Scientist: The target is PhoU, an accessory protein of the phosphate-specific transport system, from Bacteroidota. Its sequence, possibly a single domain, is: MTHLEEELQKLFYQMNDMASLVEGQVEKCIASLLEEDKGLAREVIFNEKRVNAYELKIDKDCENIFTLLNPFAQDMRFVFATLKINYNLERIGDNAEGIAHYVLEAEKGFDKQLLEDCRFHEMAETVKLMLNASNRAYAERNAKLARTVFSMDSILDEINKSASSLIAGYIRGNIDNVMQALFLLTIIRKVERIGDHITNIAEEIIFFLEAKVLKHGKKASFIEHYGKEEE

The starting design, a 76-residue minibinder, is: MRKRKDIEELREEIKEKRKELRKLVEKIIKFANGNDELDEEEEEELFKIFPKIKRVLRELERLYRKLRRARRRRRR

This is the structural model for those sequences.
């Protein structure tokens, strides 16, 4: 095994470890809300430091591979995909931490009827399924599994788009609960942002795995894909 | 009558505070309806609105208690 191959393998394992940590953060921040468990919320906030550490380590390792080992073709595509996936995983962790902060601020927890009206349980289950599918697609190099992410995202978009009017109506009838309702509105948006970042990850997985197929079926190139995304 | 004037003053204060509350709530809803992920400065701005809402809610509670007491005194 070459030094380059060893470093790319280490990078792959680091990415899977980070992905597993971030999946845990999303599960815990949601559980902290639904179970009214502020201890879980504090755990998410504490563990976000580990997510940030992974992100910095992976960024540095990618930089070192580019500058010292001269990756080419598939290896260069893998390193660029890793940079993009790393960024999106950190954004997911950051949004999960933001949710945990709002859970800590919600002194009375969340009204069950409000959660039901906003379809929050469905949103929560959907985003967890999306992240699990994306992480498995990366670990198993399974582009077909990565594609399943896109159909699930429409549920998050739908729930997020209707949340403002539902919560505004709820507030008019439940002014004593205005704080929790507004916290939930911001939480729903953060879950939708997590979903968006998962779809970005799925796109990078598919592009990395199917670069030759995309060139054959479409006029896609390294510059077209990564040049657009860097803008 | 002084008691009647106090009730009208309390009602006007309540009206002004409810208007303030509505404006603050609308600000948060506007942030939530944005298409872009908030940057750090925007997140900090949003987070500063919640304490203001909490303060207005506490003031409204005080004013409603004062109004209820003033109404009981007028009946005596």

Where does it sit?

Colleague: On a mostly helical surface of the target, where a hydrophobic patch including M179, L182 and L185 adjoins the basic R91, R189, K190 and R193. The binder presents two helices and their connecting loop. All structures and binding effects here are computed, not measured.

Scientist: The first variant is I29F+G34L+F50H. Binder I29 rests on target L185, the G34 backbone hydrogen-bonds to target R189, and F50 packs against target Y102, M179, L182 and F183. Is complex formation favoured or disfavoured?

Colleague: Strongly disfavoured in the prediction, so the starting design remains the reference for comparison. No reliable pose emerges. Polar histidine may suit that hydrophobic patch poorly, but three simultaneous substitutions leave the cause open.

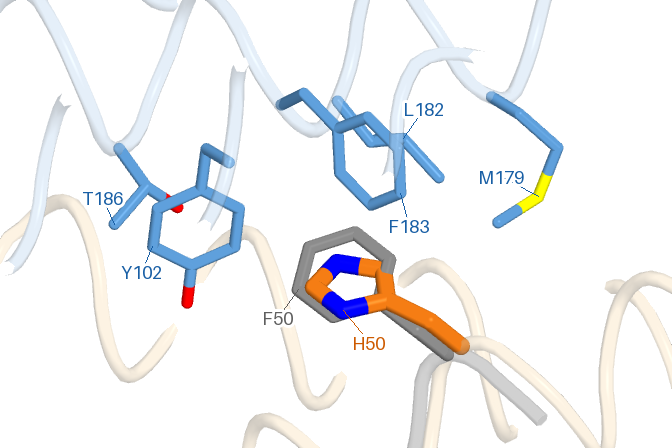
F50H beside target Y102, M179, L182, F183 and T186, with the old side chain gray, the new one orange and target residues blue. In every panel, a dashed line is a polar contact in that particular model; the text counts only contacts that most of the models share.

Scientist: P51, in the binder's second helix, has no lasting target contact. Briefly: P51Q and binding?

Colleague: It improves predicted binding and becomes the reference. Q51 makes no lasting contact either, but binder K54 switches its salt bridge from target E107 to E105 and packs against M179, while binder F47 leaves target Y102. Proline strains helices, so removing it may let this one settle differently.

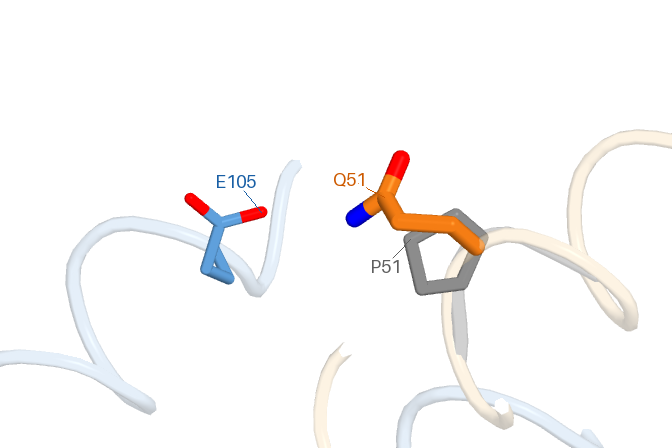
P51Q with target E105.

Scientist: In the binder's loop, the N35 backbone hydrogen-bonds to target R193. E37 forms a salt bridge with target R91, hydrogen-bonds to N95 and H197, and leans on R193. Binder F47 now lacks a steady partner. Does N35W+E37Y+F47N disrupt association?

Colleague: Yes, severely, according to the prediction, and the binder finds no convincing placement. Losing E37's charge is a plausible cause, though this variant cannot separate the substitutions.

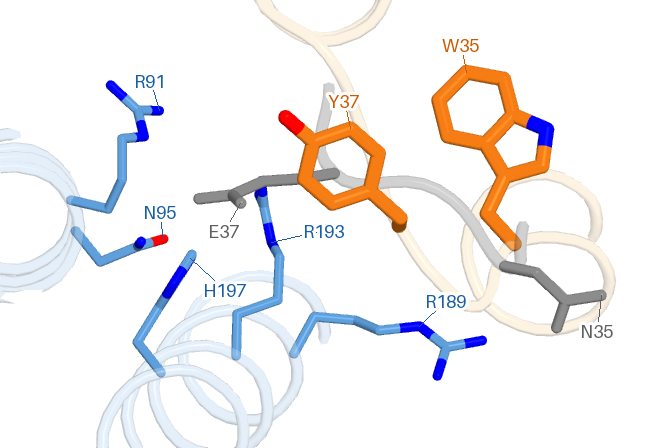
E37Y and N35W with target R91, N95, R189, R193 and H197.

Scientist: The binder's terminal R76 has no stable contact with the target. Does R76Q favour or disfavour the complex?

Colleague: Neither; predicted formation is about the same, and we keep R76. The glutamine also stays clear of the target. Binder D36 loses its backbone hydrogen bond to target R189, apparently at little cost.

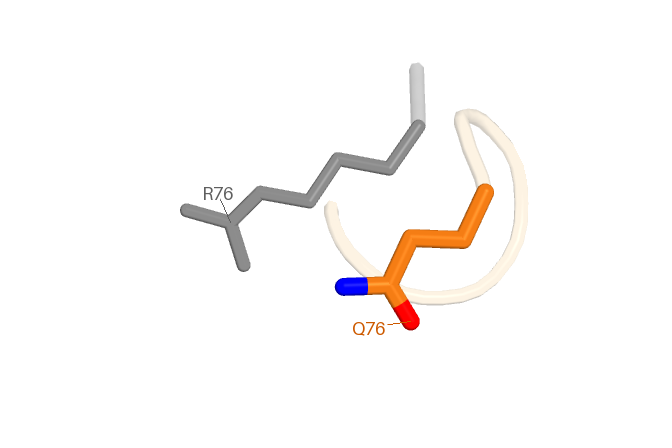
R76Q, with the old binder laid onto the new pose and no target residue near enough to draw.

Scientist: Back to binder G34 and its backbone bond to target R189. What does G34L alone do to binding?

Colleague: Essentially nothing in the model, so the reference stands. Leucine keeps the bond, presumably because it needs only the main chain. That makes G34L an unlikely sole cause of the first variant's result.

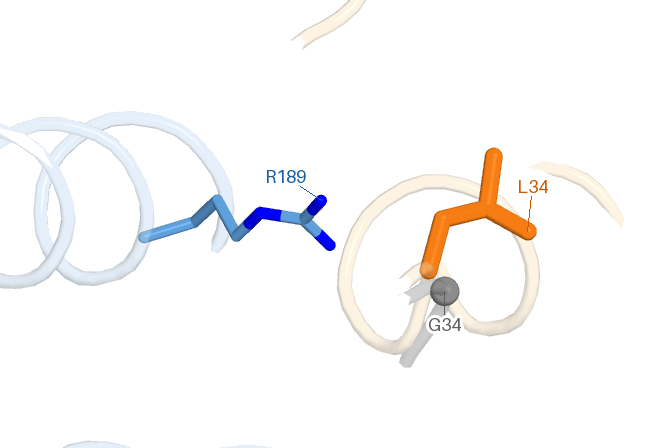
G34L with target R189.

Scientist: E43, on the binder's second helix, forms a salt bridge with target K190. Does E43R disrupt association?

Colleague: Yes, predicted association suffers greatly. The arginine pairs with target D94, but gives up K190 and lies near the positive R91. Binder D36's bond to target R189 also goes. This basic region probably repels the added positive charge.

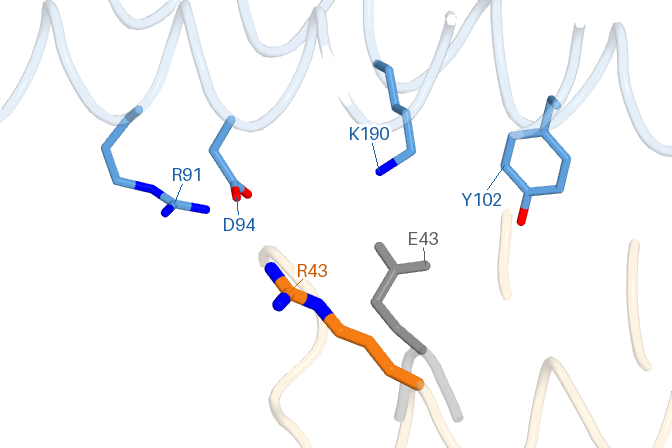
E43R with target R91, D94, Y102 and K190.

Scientist: Binder F31, in the first helix, has no persistent target contact. Is complex formation helped or hindered by F31V?

Colleague: Neither, as modelled, and F31 stays. Valine doesn't engage the target either, which probably explains why the smaller side chain matters so little.

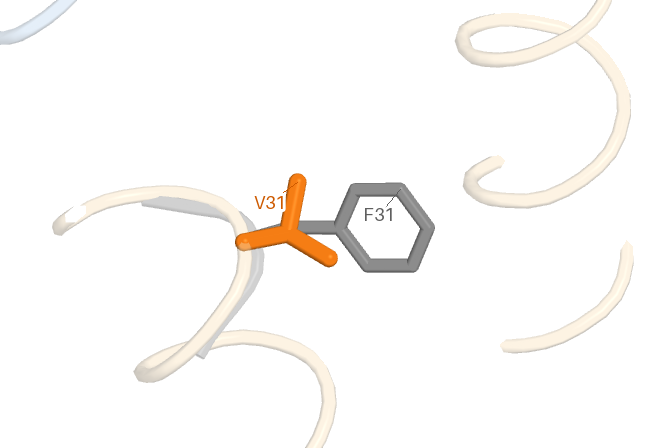
F31V, with no target residue close enough to show.

Scientist: Binder F50 sits among target Y102, M179, L182 and F183. F50W and binding?

Colleague: Predicted binding is greatly impaired, with no dependable pose. Tryptophan is still aromatic, but its larger ring system may not fit the space.

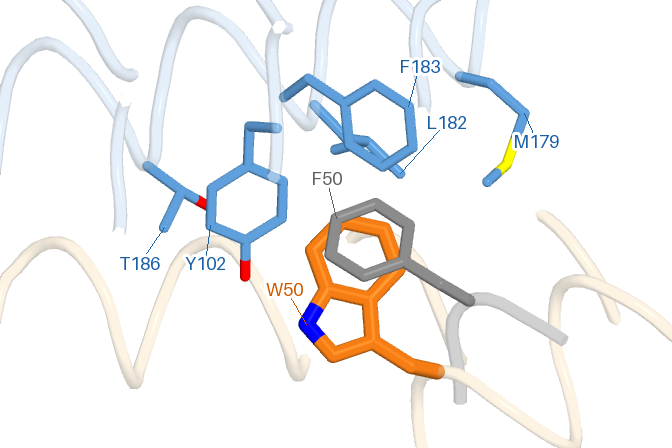
F50W with target Y102, M179, L182, F183 and T186.

Scientist: Does replacing that same phenylalanine with aspartate, F50D, disrupt association?

Colleague: Yes, the predicted loss is large, and again no pose is trustworthy. Aspartate would remove the ring and put a charge against hydrophobic side chains. Together with the tryptophan and, less directly, the histidine, this suggests that both size and nonpolar character matter here.

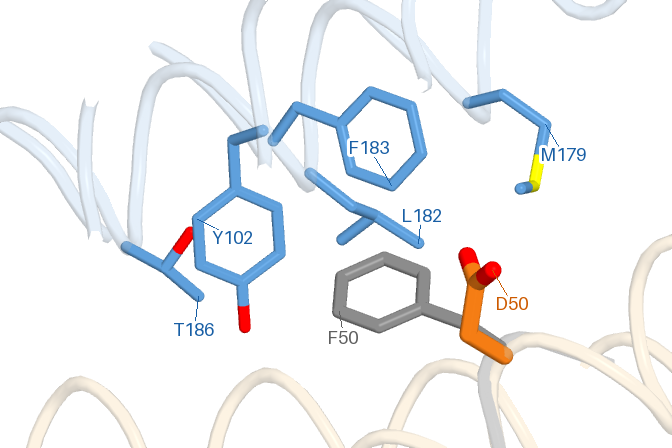
F50D, laid onto the reference pose, with target Y102, M179, L182, F183 and T186.

Scientist: V25, on the binder's first helix, packs against target L182. Is the complex favoured or disfavoured by V25Q?

Colleague: Heavily disfavoured in the calculation, which yields no well-defined complex. A longer, polar side chain probably struggles to fit and find hydrogen-bond partners in these hydrophobic surroundings.

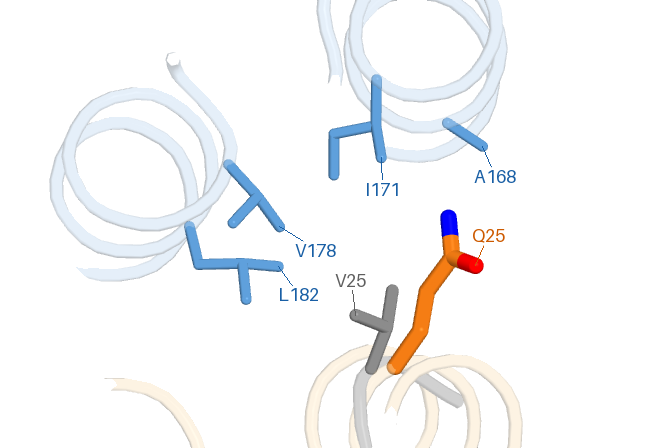
V25Q, laid onto the reference pose, with target A168, I171, V178 and L182.

Scientist: Binder E37 reaches target R91, N95, R193 and H197. How does E37A affect binding?

Colleague: It sharply impairs predicted binding. Alanine only grazes R193, and the salt bridge and hydrogen bonds vanish. Binder N35 also loses its backbone bond to R193, although binder I29 gains contact with target A168. The carboxylate seems to anchor the loop, which fits the earlier variant containing E37Y.

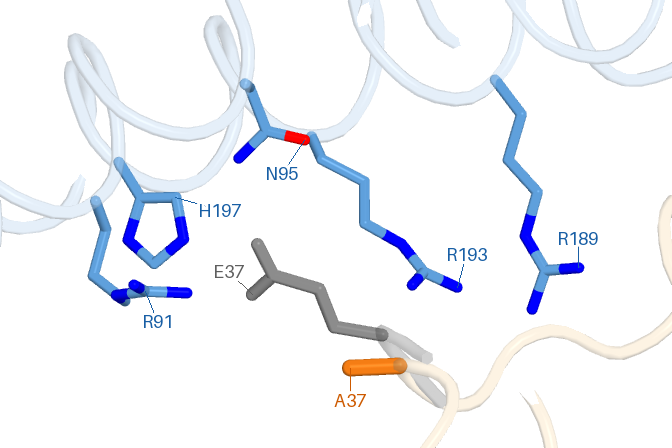
E37A with target R91, N95, R189, R193 and H197.

Scientist: L57, on the binder's second helix, lies against target V178 and M179. Does L57W disrupt association?

Colleague: Yes, it is expected to weaken greatly. Tryptophan keeps V178 and reaches target I175 and D176, but leaves M179, and binder D36 loses its bond to target R189. The bulky ring may be unable to sit where leucine does, and its new contacts apparently don't compensate.

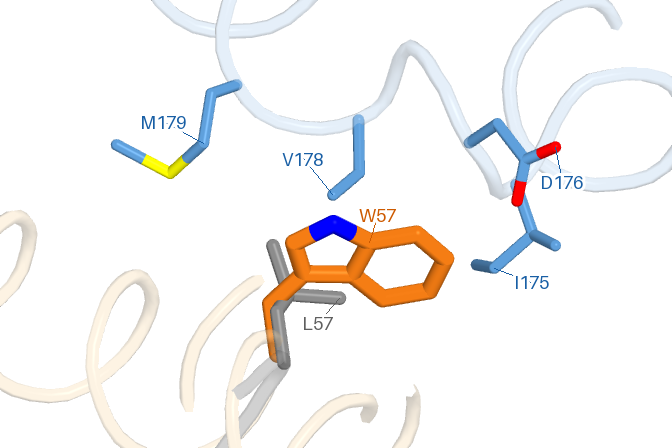
L57W with target I175, D176, V178 and M179.

Scientist: Next is I29F+F31M+A32N, in the binder's first helix. I29 and A32 both touch target L185, the A32 backbone bonds to target R189, and F31 has no regular partner. Is complex formation favoured or disfavoured?

Colleague: Favoured in the prediction, and this becomes the reference. Binder F29 spreads across target S164, I167, A168, I171, L182 and L185. N32 keeps alanine's contacts and also packs against R189, M31 remains unengaged, and binder N33 loses its hydrogen bond to target S164. Broader packing by F29 could explain the gain, but no variant isolates it. Its presence in the first variant suggests that the trouble there lay with F50H or the combination.

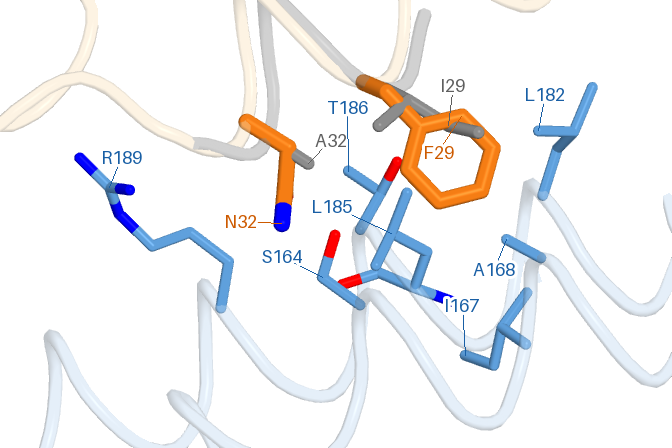
I29F and A32N with target S164, I167, A168, L182, L185, T186 and R189.

Scientist: Binder N35 has its backbone bond to target R193, while R55 and E61, on the second helix, make no consistent target contact. N35G+R55V+E61I and binding?

Colleague: No appreciable predicted effect, so none is carried forward. Glycine only brushes target R189 and R193, V55 and I61 stay uninvolved, and binder E37 stops packing against target H197. Those lost contacts seem dispensable, unless the substitutions offset one another.

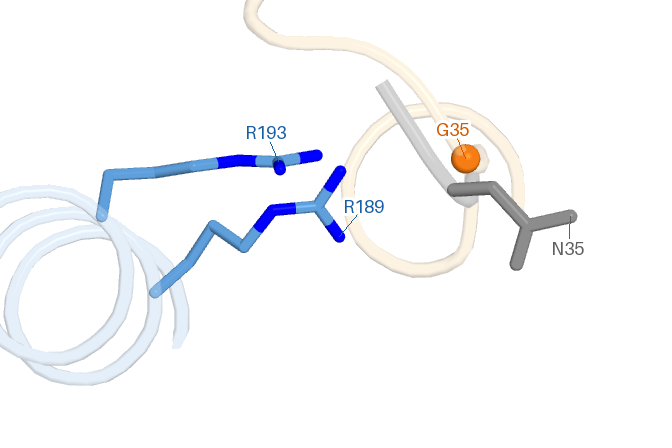
N35G with target R189 and R193.

Scientist: In the loop, binder D36 now hydrogen-bonds to target R193 through its backbone. Does D36Y disrupt association?

Colleague: No, modelled association is about the same, and D36 stays. The tyrosine's backbone bonds to target R189 instead, while binder N32 trades packing on R189 for packing and a hydrogen bond with target T186. As at position 34, reliance on the main chain may explain the tolerance.

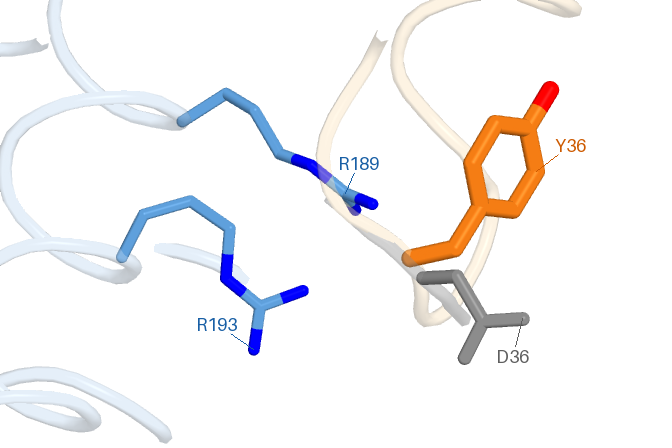
D36Y with target R189 and R193.

Scientist: Which design comes out best overall?

Colleague: The one carrying I29F+F31M+A32N+P51Q. It is predicted to bind far better than the start, with a confidently modelled interface. Its sequence is: MRKRKDIEELREEIKEKRKELRKLVEKIFKMNNGNDELDEEEEEELFKIFQKIKRVLRELERLYRKLRRARRRRRR

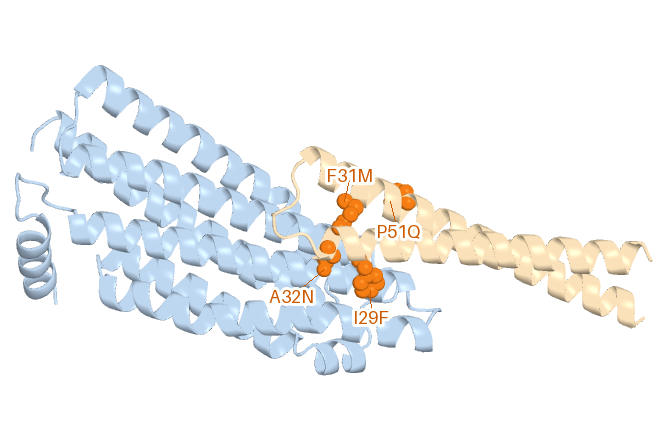
The final complex, with the target pale blue, the binder pale orange and side chains that differ from the start as orange spheres.

Scientist: So what does this target want from a binder?

Colleague: The predictions favour well-fitted hydrophobic side chains over the target's patch around M179, L182 and L185. That means phenylalanine at binder position 50, a compact valine at 25 and leucine at 57, supported by I28 and I53. Phenylalanine at 29 is favoured in company with M31 and N32.

They also favour glutamates at binder positions 37 and 43, facing target R91 and K190, and glutamine over proline at 51, with binder K54 reaching target E105. Binder positions 34 to 36 use backbone bonds to the target's arginines and appear more forgiving. The things to avoid are polar side chains at 25 or 50, tryptophan at 50 or 57, removing the acid at 37 and placing a positive charge at 43.